User: The target is BrxF, a P-loop-containing protein of the BREX-3 system, from Bacillaceae.

Target sequence: MEDTLLYKIESELKSIHMRRHQLLFVVSESFNRDISFIAKQIGIPNINLNYELSKVLKNIPAKKRHRNVSNSLKQIVREKNSTILVIDHIEILYDPQLQQDPVALLEDISRNYTLIVSWSGKTNGENLVYADQDHVEYYKRDKTDGVILSQ

Starting minibinder sequence: SAEEIAADLLEQFEAVMSSDLPPQEKLSKAEEVLDEAEKVREAIPSEAIDKATYKINSRVARYVLKISN

Expert: Every structure and binding effect discussed here is a computational prediction, not a measurement.

User: The first step is D50S. The binder's Asp50, in helix 3, forms a salt bridge with target Arg33. Does the mutation improve predicted affinity?

Expert: No, predicted affinity is about equal. Serine only grazes target Arg33 and Asp34, so the salt bridge seems dispensable. The starting design remains the template, the best design so far, on which each step builds.

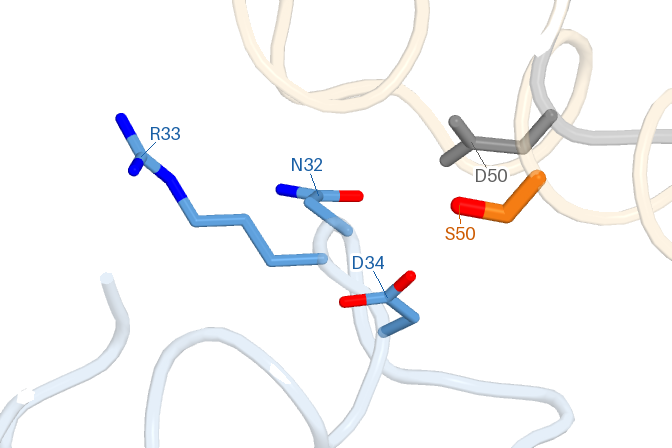
D50S near target Asn32, Arg33 and Asp34, with the old side chain gray, the new one orange and target residues blue. The close-ups each come from a single predicted structure, whose polar contacts are dashed; some don't hold up in repeat predictions, and the text doesn't count them.

User: How does D50E, lengthening that same Arg33 partner, fare against the template?

Expert: It fares about equally in the prediction. Glutamate keeps the charge but merely brushes target Asn32, Arg33 and Asp34, again suggesting that the bridge adds little.

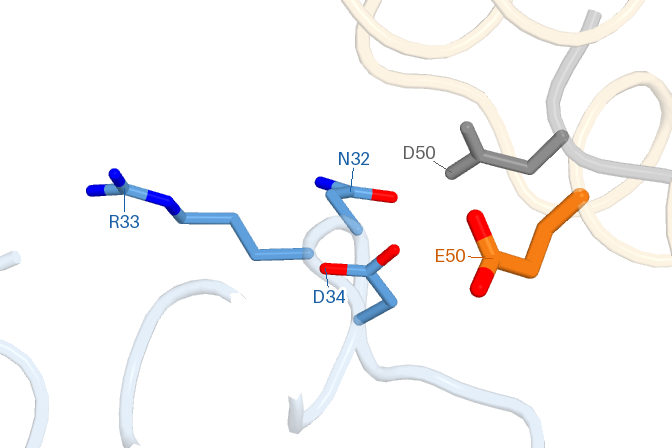
D50E near target Asn32, Arg33 and Asp34.

User: Binder Leu65, in helix 3, rests against target Ser54, Leu57, Lys58 and Ile92, and its backbone hydrogen-bonds to target Arg65. Could L65H give a tighter hold?

Expert: No, the predicted hold is looser. The variant has no reliable placement on the target, so its contacts are unknown. A polar ring may be a poor match for this partly hydrophobic patch.

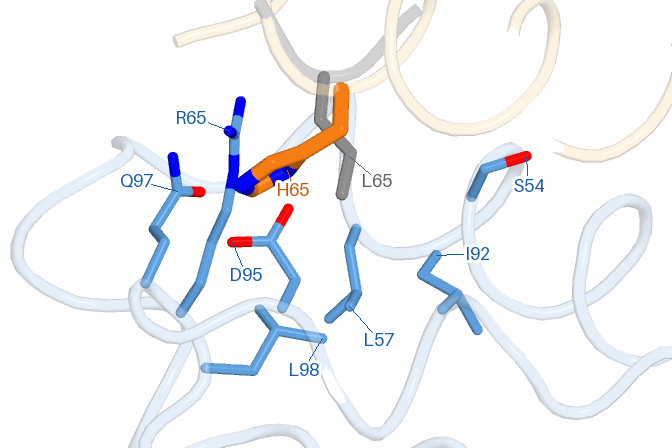
L65H laid onto the earlier design's pose, near target Ser54, Leu57, Arg65 and Ile92.

User: The binder's loop residue Pro45 hardly reaches target Arg33. Does P45K weaken binding?

Expert: No, modelled binding looks unaffected. Lysine lies against target Arg33, but their like charges may cancel any benefit of the added contact.

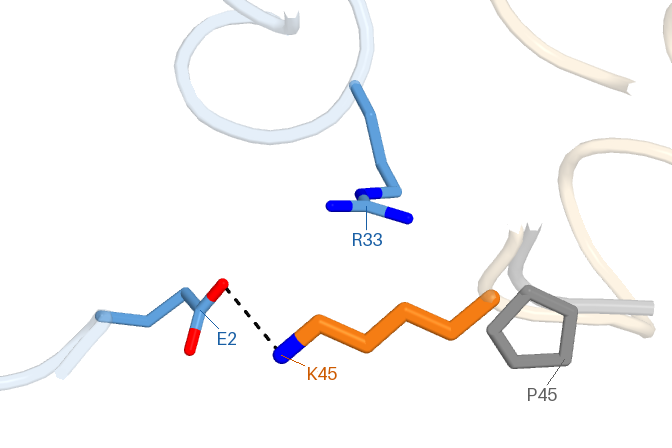
P45K near target Glu2 and Arg33.

User: Next come E47P and V64I together, both in binder helix 3. Glu47 touches target Ser30, and Val64 touches target Ser54 and Lys58. Does the pair improve affinity?

Expert: Yes, predicted affinity is better, and this becomes the template. Pro47 meets target Asn32, while Ile64 extends valine's contacts to target Tyr51 and Lys55. Binder helix 2 also engages: Glu31 gains a hydrogen bond to target Tyr51 and a salt bridge with Lys55, and binder Glu38 hydrogen-bonds to target His89. Isoleucine may fill the surface better, and proline may steady the start of its helix, but neither can be credited alone.

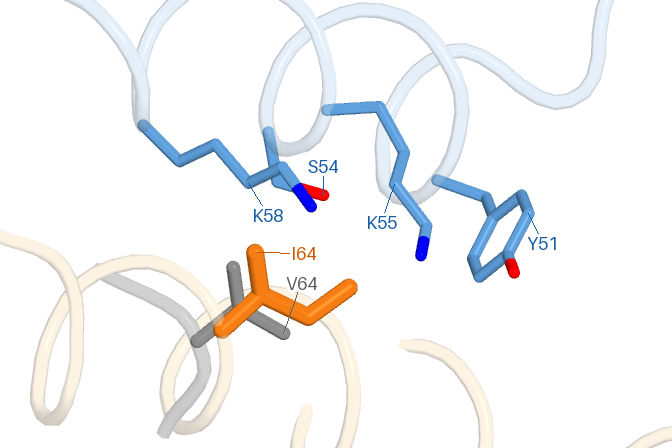
V64I near target Tyr51, Ser54, Lys55 and Lys58.

User: Binder Arg41, in helix 2, now forms salt bridges with target Asp34 and Asp88 and a hydrogen bond to His89. Binder Asn57, in helix 3, hydrogen-bonds to target Asn48 and Asn50. How does R41A with N57M fare?

Expert: It is predicted to fare worse. Ala41 has no lasting contact, and Met57 leans on target Asn48 and Tyr51 without hydrogen bonds. The binder shifts, losing the bonds just gained by its Glu31 and Glu38. Removing either polar side chain could be responsible.

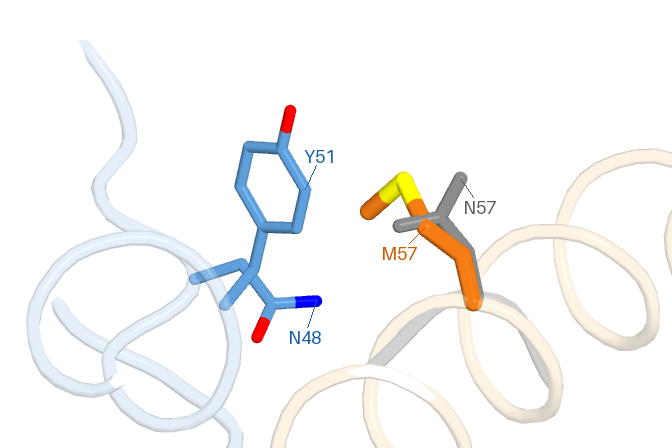
N57M near target Asn48 and Tyr51, with the old binder laid onto the new pose.

User: In this template, binder Pro45 sits against target Arg33. Could P45K tighten the hold here?

Expert: No, the computed hold stays similar. Lysine keeps the contact while bringing its positive charge near the arginine's, apparently with little net effect.

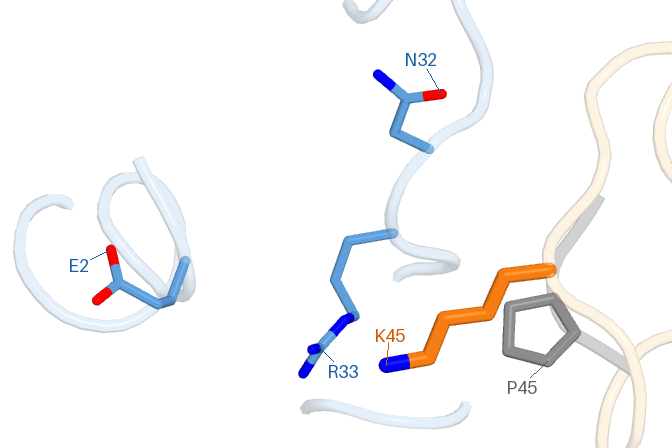
P45K near target Glu2, Asn32 and Arg33.

User: Binder Tyr54, in helix 3, hydrogen-bonds to target Asp88 and Ser118 and touches His89 and Ser120. Does Y54N weaken binding?

Expert: No, predicted binding looks unaffected. The smaller asparagine trades those contacts for a hydrogen bond to target His89. Either that compensates, or the tyrosine contributes less than its contacts suggest.

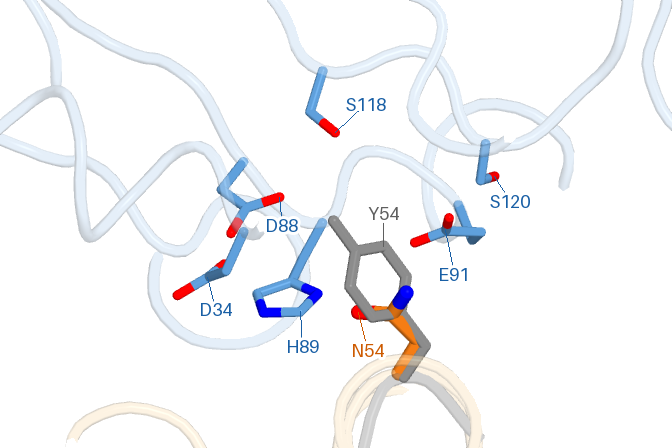
Y54N near target Asp88, His89, Ser118 and Ser120.

User: Does R41H, replacing the binder arginine that pairs with target Asp34 and Asp88, give better affinity?

Expert: No, affinity is predicted to be about equal. Histidine still touches target Asp34 but forms neither salt bridge. Hydrogen bonds from binder Glu38 to target His89 and from binder Tyr54 to target Ser118 also disappear. The contacts do not explain this tolerance, but a full positive charge seems optional in this template.

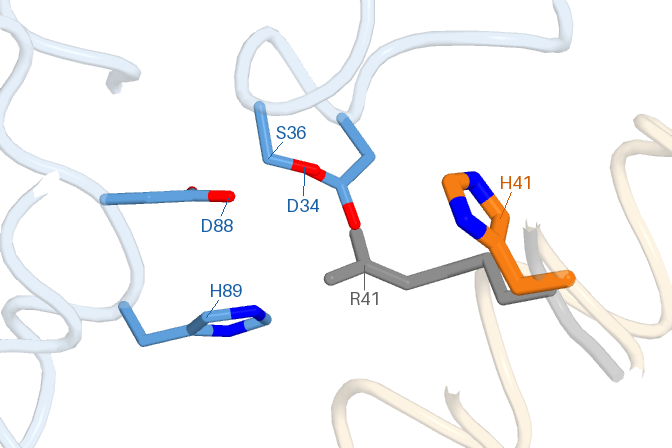
R41H near target Asp34, Ser36, Asp88 and His89.

User: How does N57L with S58G fare? Binder Asn57 bonds to target Asn48 and Asn50, while binder Ser58 only skims target Asn50 and Glu91.

Expert: It fares worse in the prediction. Leu57 contacts target Asn48, Asn50, Tyr51 and His89, but its side chain cannot hydrogen-bond, and Gly58 scarcely reaches target Asn50. Binder Glu38 and Arg41 lose their bonds to target His89, and Arg41 its bridge to Asp88. A hydrophobic residue may suit this polar site poorly, though glycine could also destabilize the helix.

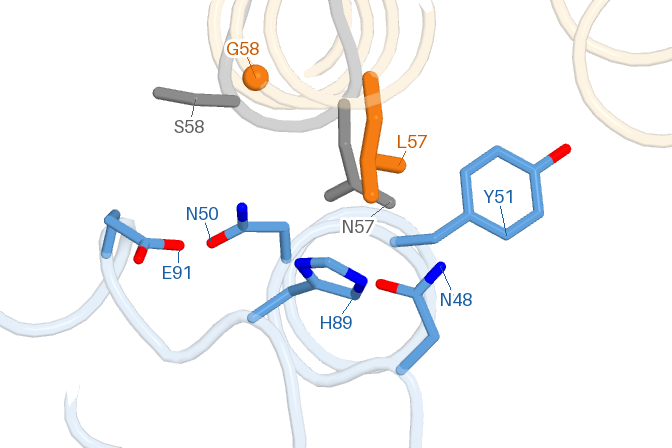
N57L and S58G near target Asn48, Asn50, Tyr51, His89 and Glu91.

User: Y54G removes the binder side chain that bonds to target Asp88 and Ser118. Could it give a tighter hold?

Expert: No, the modelled hold stays similar. Glycine makes only faint contact with target His89. Since even deleting the side chain is tolerated, tyrosine probably provides little net benefit.

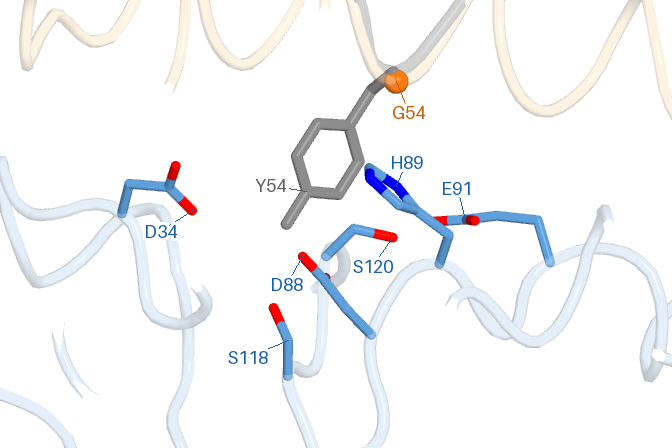
Y54G near target Asp88, His89, Ser118 and Ser120.

User: N57H alone replaces the binder amide bonded to target Asn48 and Asn50. Does it weaken binding?

Expert: Yes, predicted binding is much weaker. Histidine still bonds to target Asn48 and touches His89, but the bond to Asn50 is gone. Binder Glu31 loses its bond to target Tyr51, and binder Arg41 its links to target Asp88 and His89. Polarity alone seems insufficient: asparagine's compact amide probably has the geometry to serve both target asparagines.

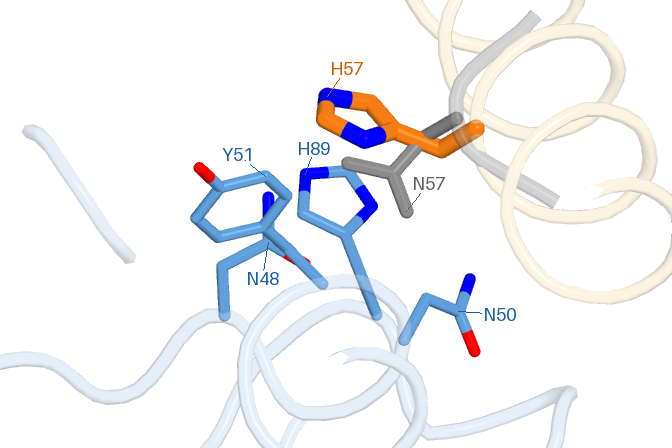
N57H near target Asn48, Asn50, Tyr51 and His89.

User: Does Y54R, again replacing the binder tyrosine beside target Asp88, His89, Ser118 and Ser120, improve affinity?

Expert: Yes, computed affinity is better, making this the template. Arginine's only clear contact is with target Ser120, which hardly explains the gain. Its positive charge may suit the nearby target Asp34, Asp88 and Glu91, something tyrosine, asparagine and glycine cannot offer, although no salt bridge appears.

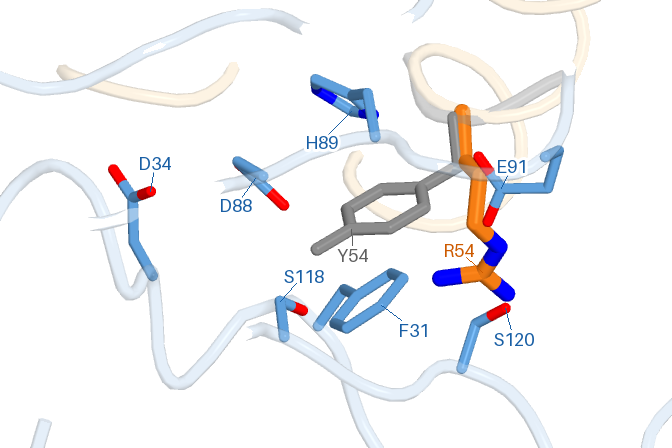
Y54R near target Asp34, Asp88, Glu91 and Ser120.

User: Binder Ala61, in helix 3, touches target Asn50. How does A61M fare?

Expert: It is predicted to fare far better and becomes the template. Methionine keeps that contact and reaches target Ile92, probably filling hydrophobic space that alanine leaves empty. Binder Leu34 now meets target Tyr51, binder Glu38 bonds to target Asn48, and binder Arg41 bonds to the backbone of target Asn32. In exchange, binder Leu65 leaves target Leu57 and Lys58, and binder Arg62 loses its bond to the backbone of target Glu91.

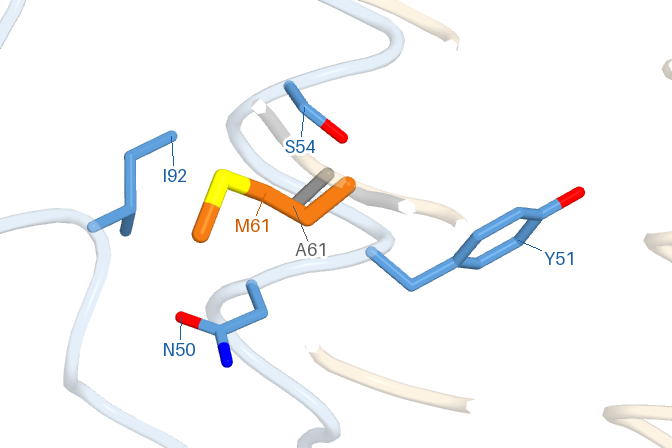
A61M near target Asn50, Tyr51, Ser54 and Ile92.

User: Binder Arg41 now links the backbone of target Asn32 with the side chain of Asp88. Could R41E tighten the hold?

Expert: No, the predicted hold is far looser. Glutamate loses both links and sits close to the negative target Asp34. Binder Glu31 also loses target Tyr51 and Lys55, and a new salt bridge from binder Arg54 to target Glu91 does not make up for it. Given the earlier tolerance of histidine, repulsion is a likelier explanation than loss of positive charge alone.

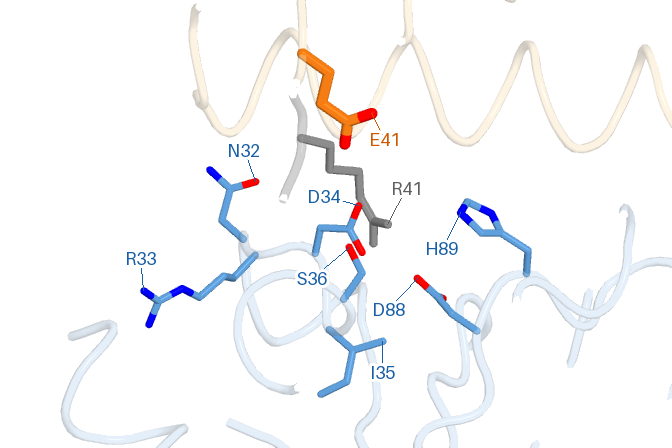
R41E near target Asn32, Asp34, Asp88 and His89.

User: Both binder arginines, Arg41 and Arg54, bond to the backbone of target Asn32; the former also pairs with target Asp88, and the latter touches His89. Does R41S with R54E weaken binding?

Expert: Yes, modelled binding is much weaker. Ser41 makes no stable contact, while Glu54 forms a salt bridge with target Arg33. Binder Leu34, Glu38 and Glu42 lose contacts with target Tyr51, His89 and Lys40, respectively. Removing two positive charges and adding a negative one near an acidic patch is a plausible cause, but the mutations' effects cannot be separated.

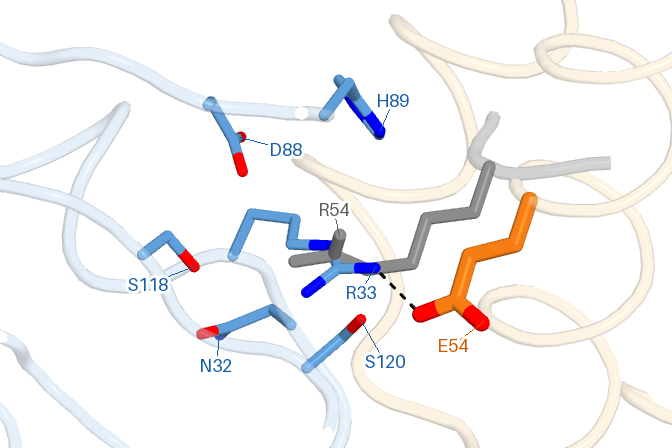
R54E near target Asn32, Arg33, Asp88 and His89.

User: Binder Asn57 still bonds to target Asn48 and Asn50 and touches His89. Does N57K give better affinity?

Expert: No, predicted affinity is far poorer. Lysine contacts only target Tyr51, and the binder shifts. New salt bridges join binder Asp50 to target Lys40 and binder Arg54 to target Asp34, but binder Glu31 loses target Tyr51 and Lys55. Like every other replacement tried here, lysine fails to keep the pair of hydrogen bonds, which probably helps position the binder.

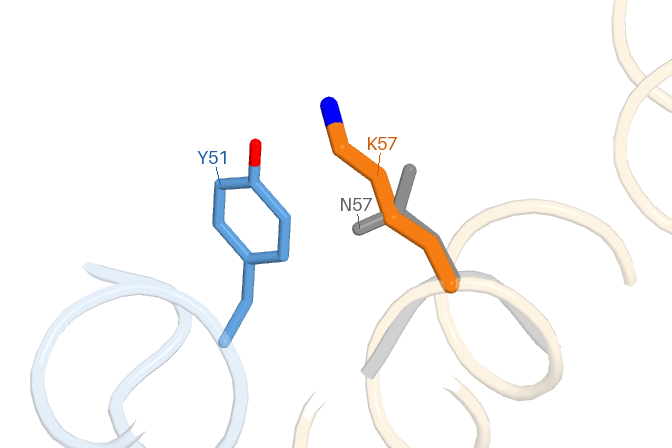
N57K near target Tyr51, with the old binder laid onto the new pose.

User: In binder helix 2, Glu42 touches target Ser36 and forms a salt bridge with Lys40, while binder Ala43 just brushes target Phe37. How does E42D with A43S fare?

Expert: It fares far worse in the prediction. Asp42 keeps the salt bridge but no longer lies against target Ser36 and Lys40, and Ser43 has no consistent partner. Binder Leu34, Glu38 and Arg41 lose their links to target Tyr51, His89 and Asn32, respectively. The shorter acid may pull the helix out of place, and both new residues favor helices less than the originals. Either mutation, or both, could account for the loss.

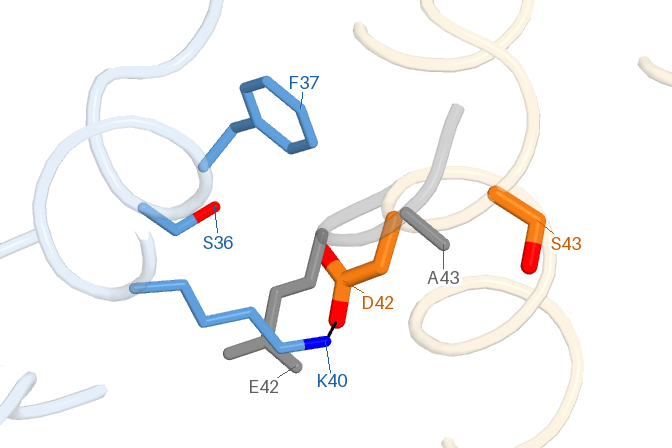
E42D and A43S near target Ser36, Phe37 and Lys40.

User: Which design is best overall?

Expert: The template carrying E47P, V64I, Y54R and A61M. Its predicted binding is far better than the starting design's, and its interface is modelled with confidence.

Final sequence: SAEEIAADLLEQFEAVMSSDLPPQEKLSKAEEVLDEAEKVREAIPSPAIDKATRKINSRVMRYILKISN

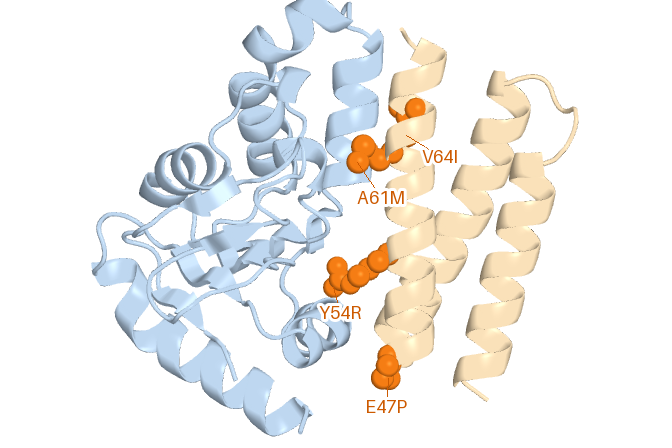
The final complex, with the target pale blue, the binder pale orange and side chains that differ from the start shown as orange spheres.

User: What does this target want from a binder?

Expert: The predictions favor a precise polar anchor beside hydrophobic packing on binder helix 3. The anchor is Asn57, hydrogen-bonded to target Asn48 and Asn50. For packing, they favor methionine at binder position 61, reaching target Ile92, and leucine over histidine at 65. Binder Ile64, against target Tyr51, Ser54, Lys55 and Lys58, is supported only together with Pro47.

Near the acidic patch around target Asp88, they favor arginine at binder position 54 and arginine at 41, where histidine is tolerated in an earlier template. On binder helix 2, the best design also uses Glu31 against target Tyr51 and Lys55, Leu34 against Tyr51, and Glu38 against Asn48 and His89, though none is mutated directly.

Binder positions 45 and 50, near target Arg33, look forgiving. The predictions argue against replacing binder Asn57, putting a negative charge at 41, combining R41S with R54E, or swapping the binder's Glu42 and Ala43 together for aspartate and serine.